# Side-chain swaps in a minibinder against a TetR family regulator

The starting design is a 63-residue minibinder whose two helices and connecting loop lie against a TetR family transcriptional regulator from Bacteroidota.

Target sequence: MTKKALLMSSQMEYNAKQIQIIEVAERLFSQKGFAGTSVRDIAQEADVNVSMISYYFGSKEKLIEALFQFRMTESSNRLETLMMASELSALQKFNVFIDSVIDRLMGNQCFHNIMMREQLSSERTPVISEYIRGLKMRNVELIARMIREGQDAGDFRKDINVSLVTTTLYGTVNYAIATQDFYRIINGLEQLSDEAFHQHLRTELSQHLKNLFKSTITNEHHVQN

Starting design: NLSGKKLTKEQRKKLADTILMIEDLIEALNQSDDNSPQMKKAKKSFQKEYDRLLKIFEEDEKQ

The two are predicted to dock like this:
Amino acid sequence: MTKKALLMSSQMEYNAKQIQIIEVAERLFSQKGFAGTSVRDIAQEADVNVSMISYYFGSKEKLIEALFQFRMTESSNRLETLMMASELSALQKFNVFIDSVIDRLMGNQCFHNIMMREQLSSERTPVISEYIRGLKMRNVELIARMIREGQDAGDFRKDINVSLVTTTLYGTVNYAIATQDFYRIINGLEQLSDEAFHQHLRTELSQHLKNLFKSTITNEHHVQN
Amino acid sequence: NLSGKKLTKEQRKKLADTILMIEDLIEALNQSDDNSPQMKKAKKSFQKEYDRLLKIFEEDEKQ
Repeated sequence: MTKKALLMSSQMEYNAKQIQIIEVAERLFSQKGFAGTSVRDIAQEADVNVSMISYYFGSKEKLIEALFQFRMTESSNRLETLMMASELSALQKFNVFIDSVIDRLMGNQCFHNIMMREQLSSERTPVISEYIRGLKMRNVELIARMIREGQDAGDFRKDINVSLVTTTLYGTVNYAIATQDFYRIINGLEQLSDEAFHQHLRTELSQHLKNLFKSTITNEHHVQN
Repeated sequence: NLSGKKLTKEQRKKLADTILMIEDLIEALNQSDDNSPQMKKAKKSFQKEYDRLLKIFEEDEKQ
């Protein structure tokens, strides 16, 4: 057993069969939506009896809640330790955070699709809404801390709307992912492999957002005539 | 300060979570195109802490 597997097993709330079912459900929810996916569809795709899904999870509603719990653990705000990197400036920390957001959201596009659908749905469970709200609150808090650190150091402007910084970062990344097929067509990138295209998009988002925030959150320089 | 003692279930979970958090940070730092001396120093600092904590975790597994 690898060192990472030992660490992960000490954190796991779900056994291997439960994880298998969660991953199948994730794929189907992403493809067909929550309402368009039946427990029978999931059981068939996972090669398990429908009663096993009822036994492990209870219902389709509880299964999507388990999916969110499982992915929220992996999407946890683990970059809280970034604030302890005393060697880095606030801008350097923010640039690392930008890359982390891009990589995390692009790294599981099925779950990203489900997240986007749930945020826009008029019908959603209170538990899922609380998970999403909690994630958003943690993200805003971390960004606020990085902004305050840069302000205290004299590197950042005082008049920064943290909510809109957060919206710009997550909104741009989420929209770029959601509409990436159009981006690929308009930029003539259809002949790239999916992997090469995703690396291209990752690089372009990273450069764009880092430049945008550097120009908008750091102190302005006077231009000599 | 966990050396030499059998960790509780809660202590093992906290240690594993911390190691995973540091691993995630190291990955993020390695993906950065920032080649500054500050970034190199930060990478070294977190790698050292990761190695230390992982050794503690592995020694507890052997008990």

The binder meets two patches of the target. At the target's N-terminal helix, binder residues Ile19, Leu20, Leu54 and Phe57 gather around Leu7. At the second patch, binder residues Leu25, Leu29, Met39, Ala42 and Phe46 cover a largely nonpolar surface that includes the target's Leu82, Ala85, Leu88 and Val96. The binder's loop adds hydrogen bonds from Asp34 and Ser36 to target Gln92, and a salt bridge from Asp33 to target Lys210.

All structures and outcomes are computed rather than measured, with each swap judged by how a model rates the predicted interface. Each variant is built on and compared with the best design so far, called the reference.

## L29A

Leu29, in the binder's first helix, rests against target Val96. With alanine in its place, predicted binding is much weaker. The model can no longer place the binder reliably, plausibly because a methyl group is too short to maintain this hydrophobic contact.

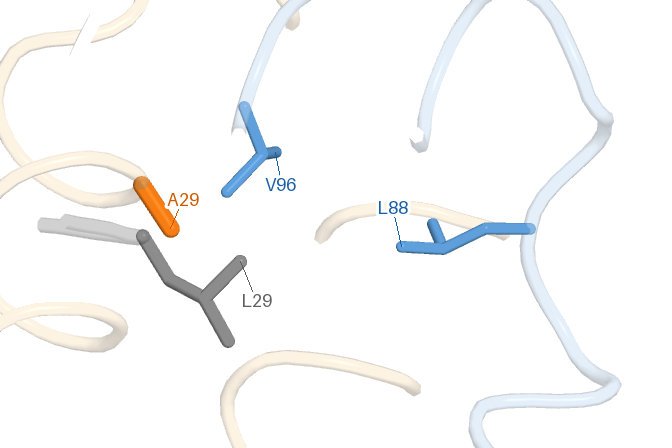
L29A beside target Leu88 and Val96, with the old side chain in gray, the new one in orange and target residues in blue. Here and below, any dashes link polar atoms that lie close in one sampled model; the text goes by what most predictions agree on, which may be fewer bonds.

## Q38F

Gln38, in the binder's second helix, only grazes target Glu87, Leu88 and Gln92. The phenylalanine variant scores far below the reference. Its docking is uncertain, and one possible reason is that an aromatic ring suits this partly polar edge poorly.

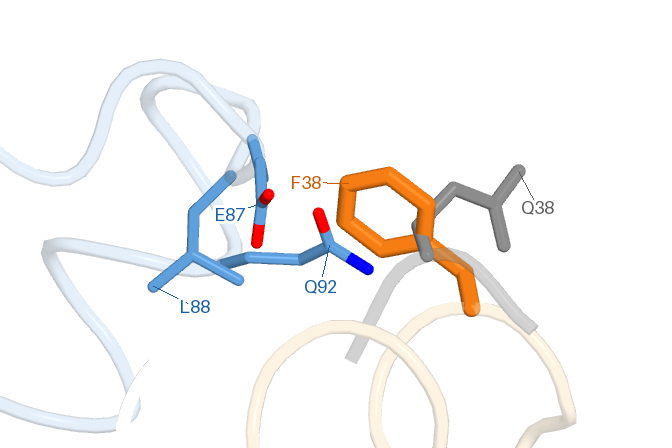
Q38F with target Glu87, Leu88 and Gln92.

## D34Y

In the binder's loop, Asp34 hydrogen-bonds to target Gln92. Tyrosine makes the design much less likely to bind, by the model. No dependable arrangement emerges, which suggests that a bulky ring cannot stand in for the compact carboxylate.

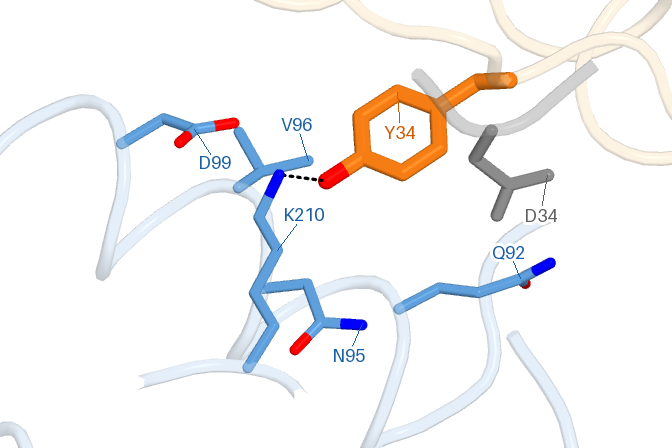
D34Y with target Gln92, Asn95, Val96, Asp99 and Lys210.

## L29I

This swap replaces binder Leu29, the partner of target Val96, with its isomer isoleucine. Predicted binding is weaker, and the binder's position is again uncertain. Since both residues are hydrophobic, the shape of the side chain probably matters.

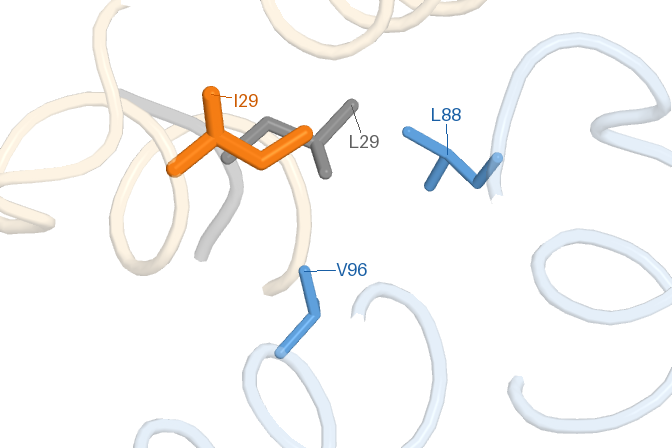
L29I with target Leu88 and Val96.

## S36L

Binder Ser36 supplies the loop's other hydrogen bond to target Gln92. Swapping it for leucine puts the score far below that of the reference. The model finds no convincing complex, perhaps because leucine adds bulk and has no side-chain group able to form that bond.

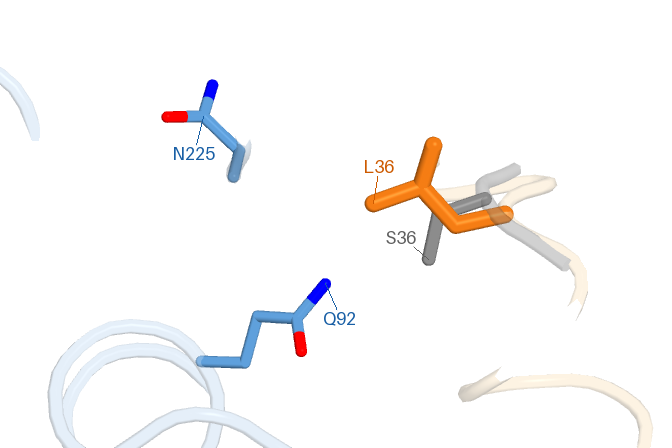
S36L with target Gln92 and Asn225.

## K41R

Lys41, in the binder's second helix, lies against target Glu87. Arginine leaves predicted binding essentially unchanged, so the starting design remains the reference. The new side chain keeps the same charge and the same partner, and apparently adds nothing.

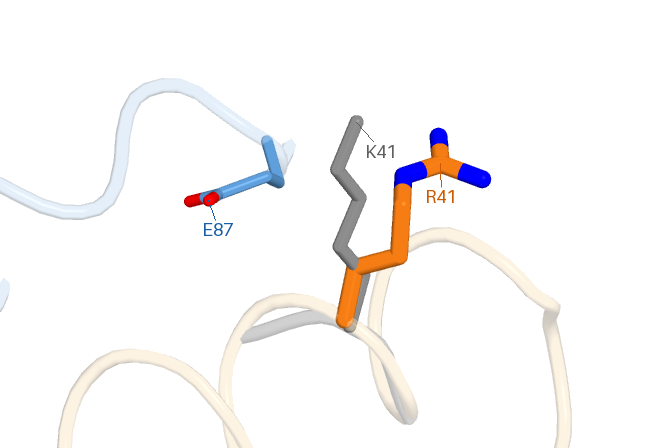
K41R with target Glu87.

## D34H

Histidine replaces binder Asp34, the loop residue bonded to target Gln92. The variant scores far below the reference and cannot be docked with confidence. Although histidine can form hydrogen bonds, it likely lacks the geometry or charge that makes aspartate fit.

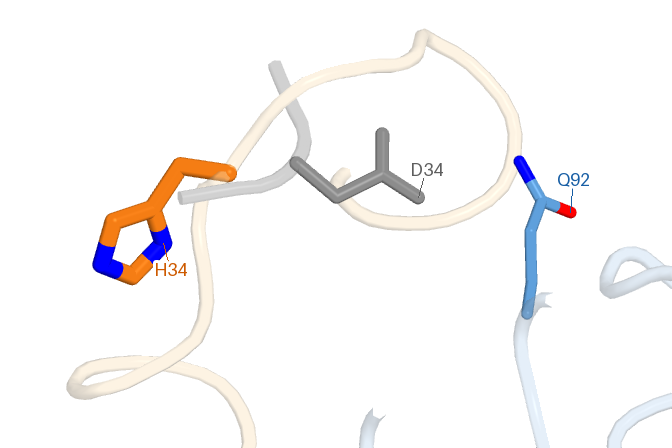
D34H with target Gln92.

## L54Y

Leu54, in the binder's second helix, contacts target Lys3 and Leu7. With tyrosine, predicted binding is stronger, and this variant becomes the reference. Tyr54 keeps both partners, while binder Glu23 loses its salt bridge to target Lys4 and binder Glu58 loses contact with target Lys3. The broad ring may cover the leucine and the lysine's hydrocarbon stem well enough to outweigh those losses.

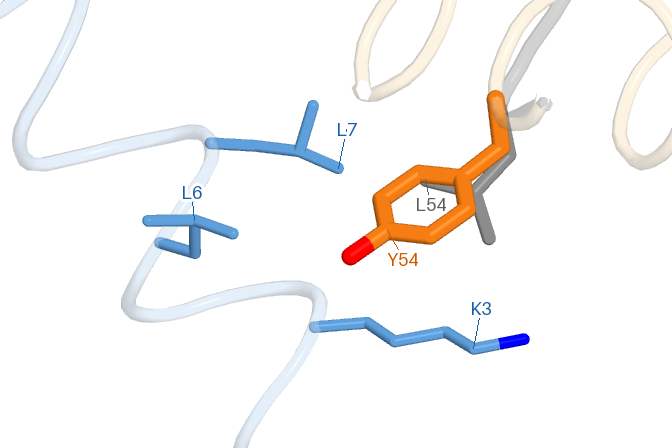
L54Y with target Lys3, Leu6 and Leu7.

## S45R

Ser45, in the binder's second helix, hydrogen-bonds to Glu87 in a target loop. The arginine variant scores above the reference and is carried forward with L54Y. Arg45 lies along target Glu87, forms a salt bridge with it and hydrogen-bonds to the backbone of target Met84. Nearby, binder Phe46 gains contact with Met84, while binder Met21 loses one with target Arg78. The gain probably reflects arginine's reach and charge, which let it engage the target loop through both side chain and backbone.

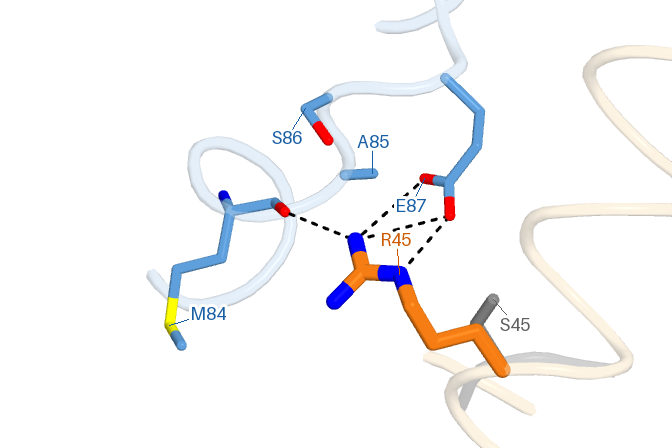
S45R with target Met84, Ala85, Ser86 and Glu87.

## L29I added to L54Y/S45R

Binder Leu29 still sits against target Val96 when isoleucine is tried in the new reference. Predicted binding is much weaker. Ile29 makes only glancing contact with Val96, and binder Asp33 loses its salt bridge to target Lys210. Contacts also shift around target Leu7 and Gln11. Branching close to the backbone seems to leave isoleucine unable to fill the space that leucine reaches.

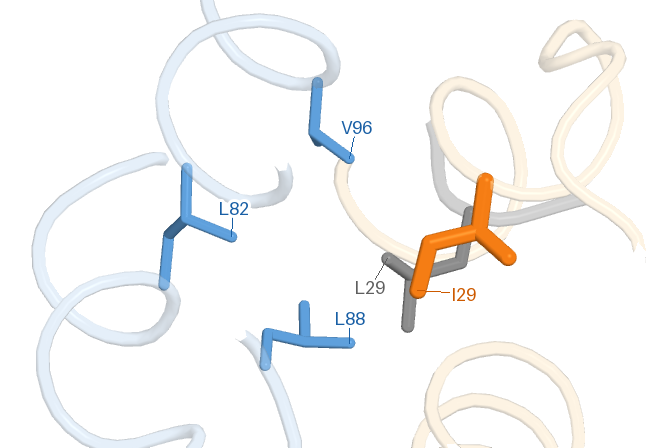
L29I with target Leu82, Leu88 and Val96.

## D34G

Glycine removes the side chain through which binder Asp34 bonds to target Gln92. The model rates this variant less likely to bind. Gly34 has no persistent target contact, although binder Asp17 and Met21 now engage target Arg78, and binder Gln31 gains a backbone hydrogen bond with target Arg202. Since glycine loses ground as tyrosine and histidine do, aspartate's own interaction probably matters, beyond its modest size.

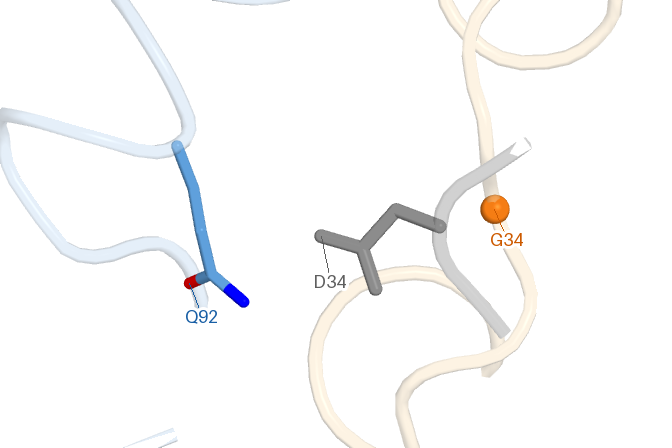
D34G with target Gln92.

## M21Q

Met21, in the binder's first helix, leans on target Thr81. Glutamine scores about level with the reference and is not retained. Gln21 scarcely reaches Thr81, suggesting that the methionine contact contributes little.

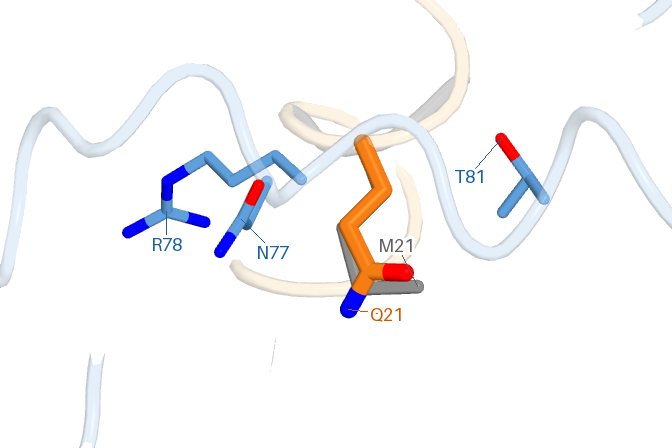
M21Q with target Asn77, Arg78 and Thr81.

## Q38K

In the current reference, binder Gln38 rests against target Glu87. Lysine weakens predicted binding. Lys38 still touches Glu87 but forms no salt bridge despite the opposite charges, and the contacts do not explain the decline.

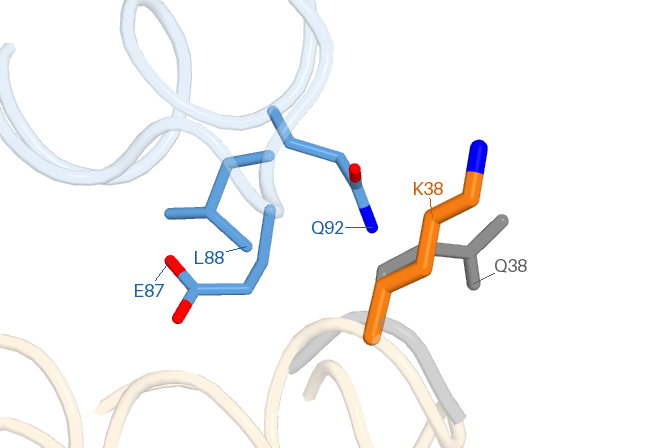
Q38K with target Glu87, Leu88 and Gln92.

## M21R/Q31A/E61L

This variant combines three swaps. In the binder's first helix, Met21 contacts target Thr81 and Gln31 brushes target Arg202, while in the second, Glu61 just reaches target Leu6. The combination scores above the reference, and all three swaps are carried forward.

Arg21 keeps the Thr81 contact and adds a salt bridge to target Glu80, though it also approaches the like charge of target Arg78. Ala31 only skims target Asp103 and Arg202, and Leu61 settles against target Leu6. Either the new ion pair or the new hydrophobic contact could help, but no variant separates the three contributions.

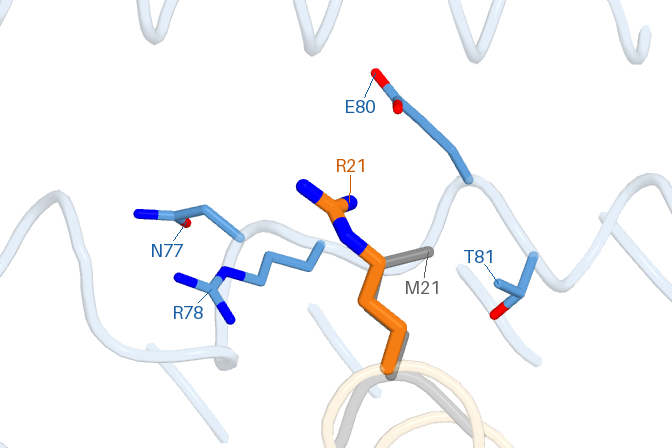
M21R with target Asn77, Arg78, Glu80 and Thr81.

## A42L

Ala42, in the binder's second helix, sits close against target Glu87 and Leu88. Leucine makes binding much less likely, by the model. Leu42 keeps both contacts and adds target Ala85, while binder Phe46 leaves target Met84 and Ala85 for Thr81. The larger side chain appears to crowd a snug site and displace its neighbor, so an added contact need not be a benefit.

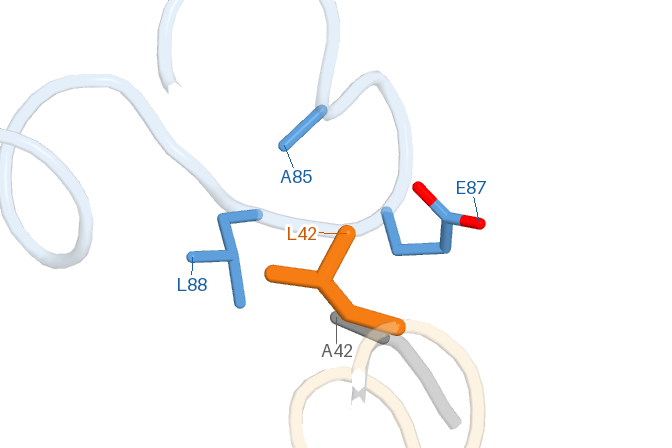
A42L with target Ala85, Glu87 and Leu88.

## S36R

Arginine replaces binder Ser36, which hydrogen-bonds to target Gln92. Predicted binding is weaker. Arg36 lies against Gln92 without making that bond. Taken with the leucine variant, this suggests that the position suits a short side chain with a well-placed polar group.

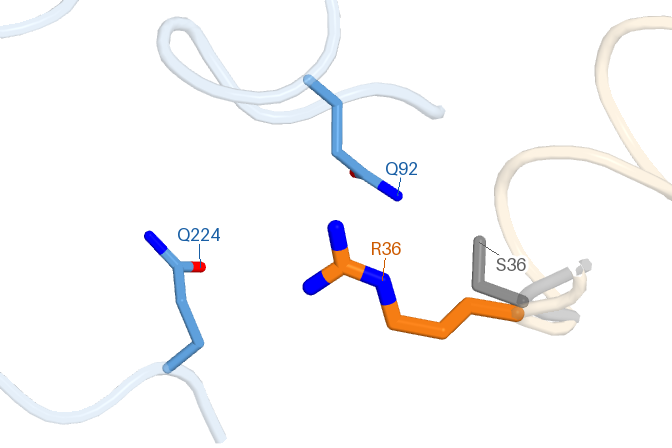
S36R with target Gln92 and Gln224.

## F46G

Phe46, in the binder's second helix, covers target Met84 and Ala85. The glycine variant scores below the reference. Gly46 holds no lasting contact with the target, so lost nonpolar packing is a likely cause, and glycine may also loosen the helix.

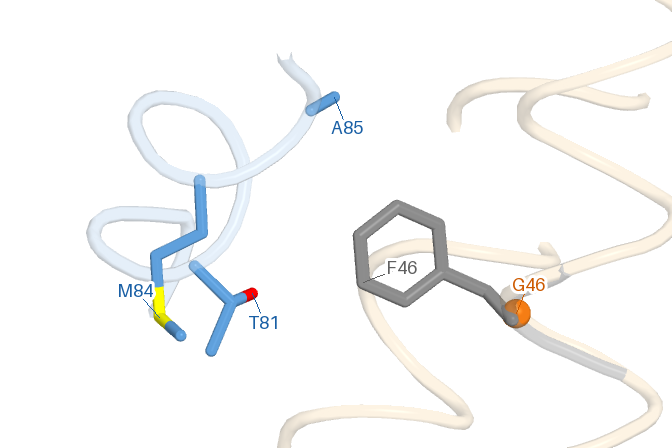
F46G with target Thr81, Met84 and Ala85.

## M21R/Q31A/S45R/L54Y/E61L and what the predictions favor

The best design overall carries M21R/Q31A/S45R/L54Y/E61L. It scores far above the starting design, and its interface is predicted with confidence.

Final design: NLSGKKLTKEQRKKLADTILRIEDLIEALNASDDNSPQMKKAKKRFQKEYDRLYKIFEEDLKQ

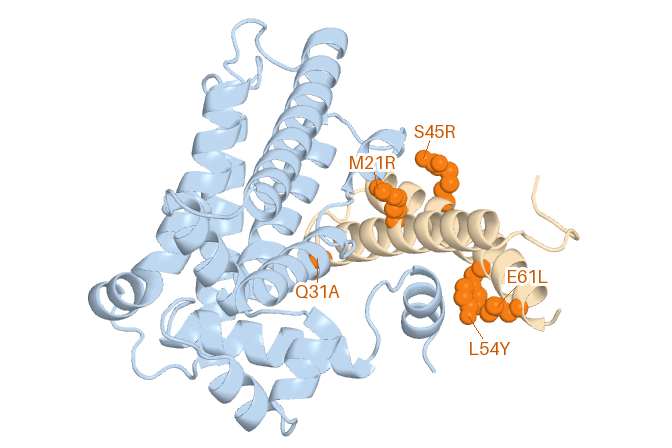
The whole final complex, with the target in pale blue, the binder in pale orange and side chains that differ from the start as orange spheres.

At the target's N-terminal helix, the predictions favor hydrophobic cover over Leu6 and Leu7. Binder Ile19, Leu20, Tyr54, Phe57 and Leu61 provide it, with tyrosine preferred to leucine at position 54. At the second patch, they favor binder Leu29 against target Val96, a small residue at binder position 42, and binder Phe46 over target Met84 and Ala85.

The favored polar contacts come from the binder's short Asp34 and Ser36, both bonded to target Gln92, and its long, positive Arg45, which reaches target Glu87 and the Met84 backbone. Binder positions 21 and 41 tolerate the swaps tried, while Arg21, Ala31 and Leu61 are supported as an improvement only as a group.

In the binder, the predictions argue against shortening or reshaping Leu29, enlarging Ala42, stripping the side chain from Phe46, replacing Gln38 with phenylalanine or lysine, and giving up either loop hydrogen bond to target Gln92.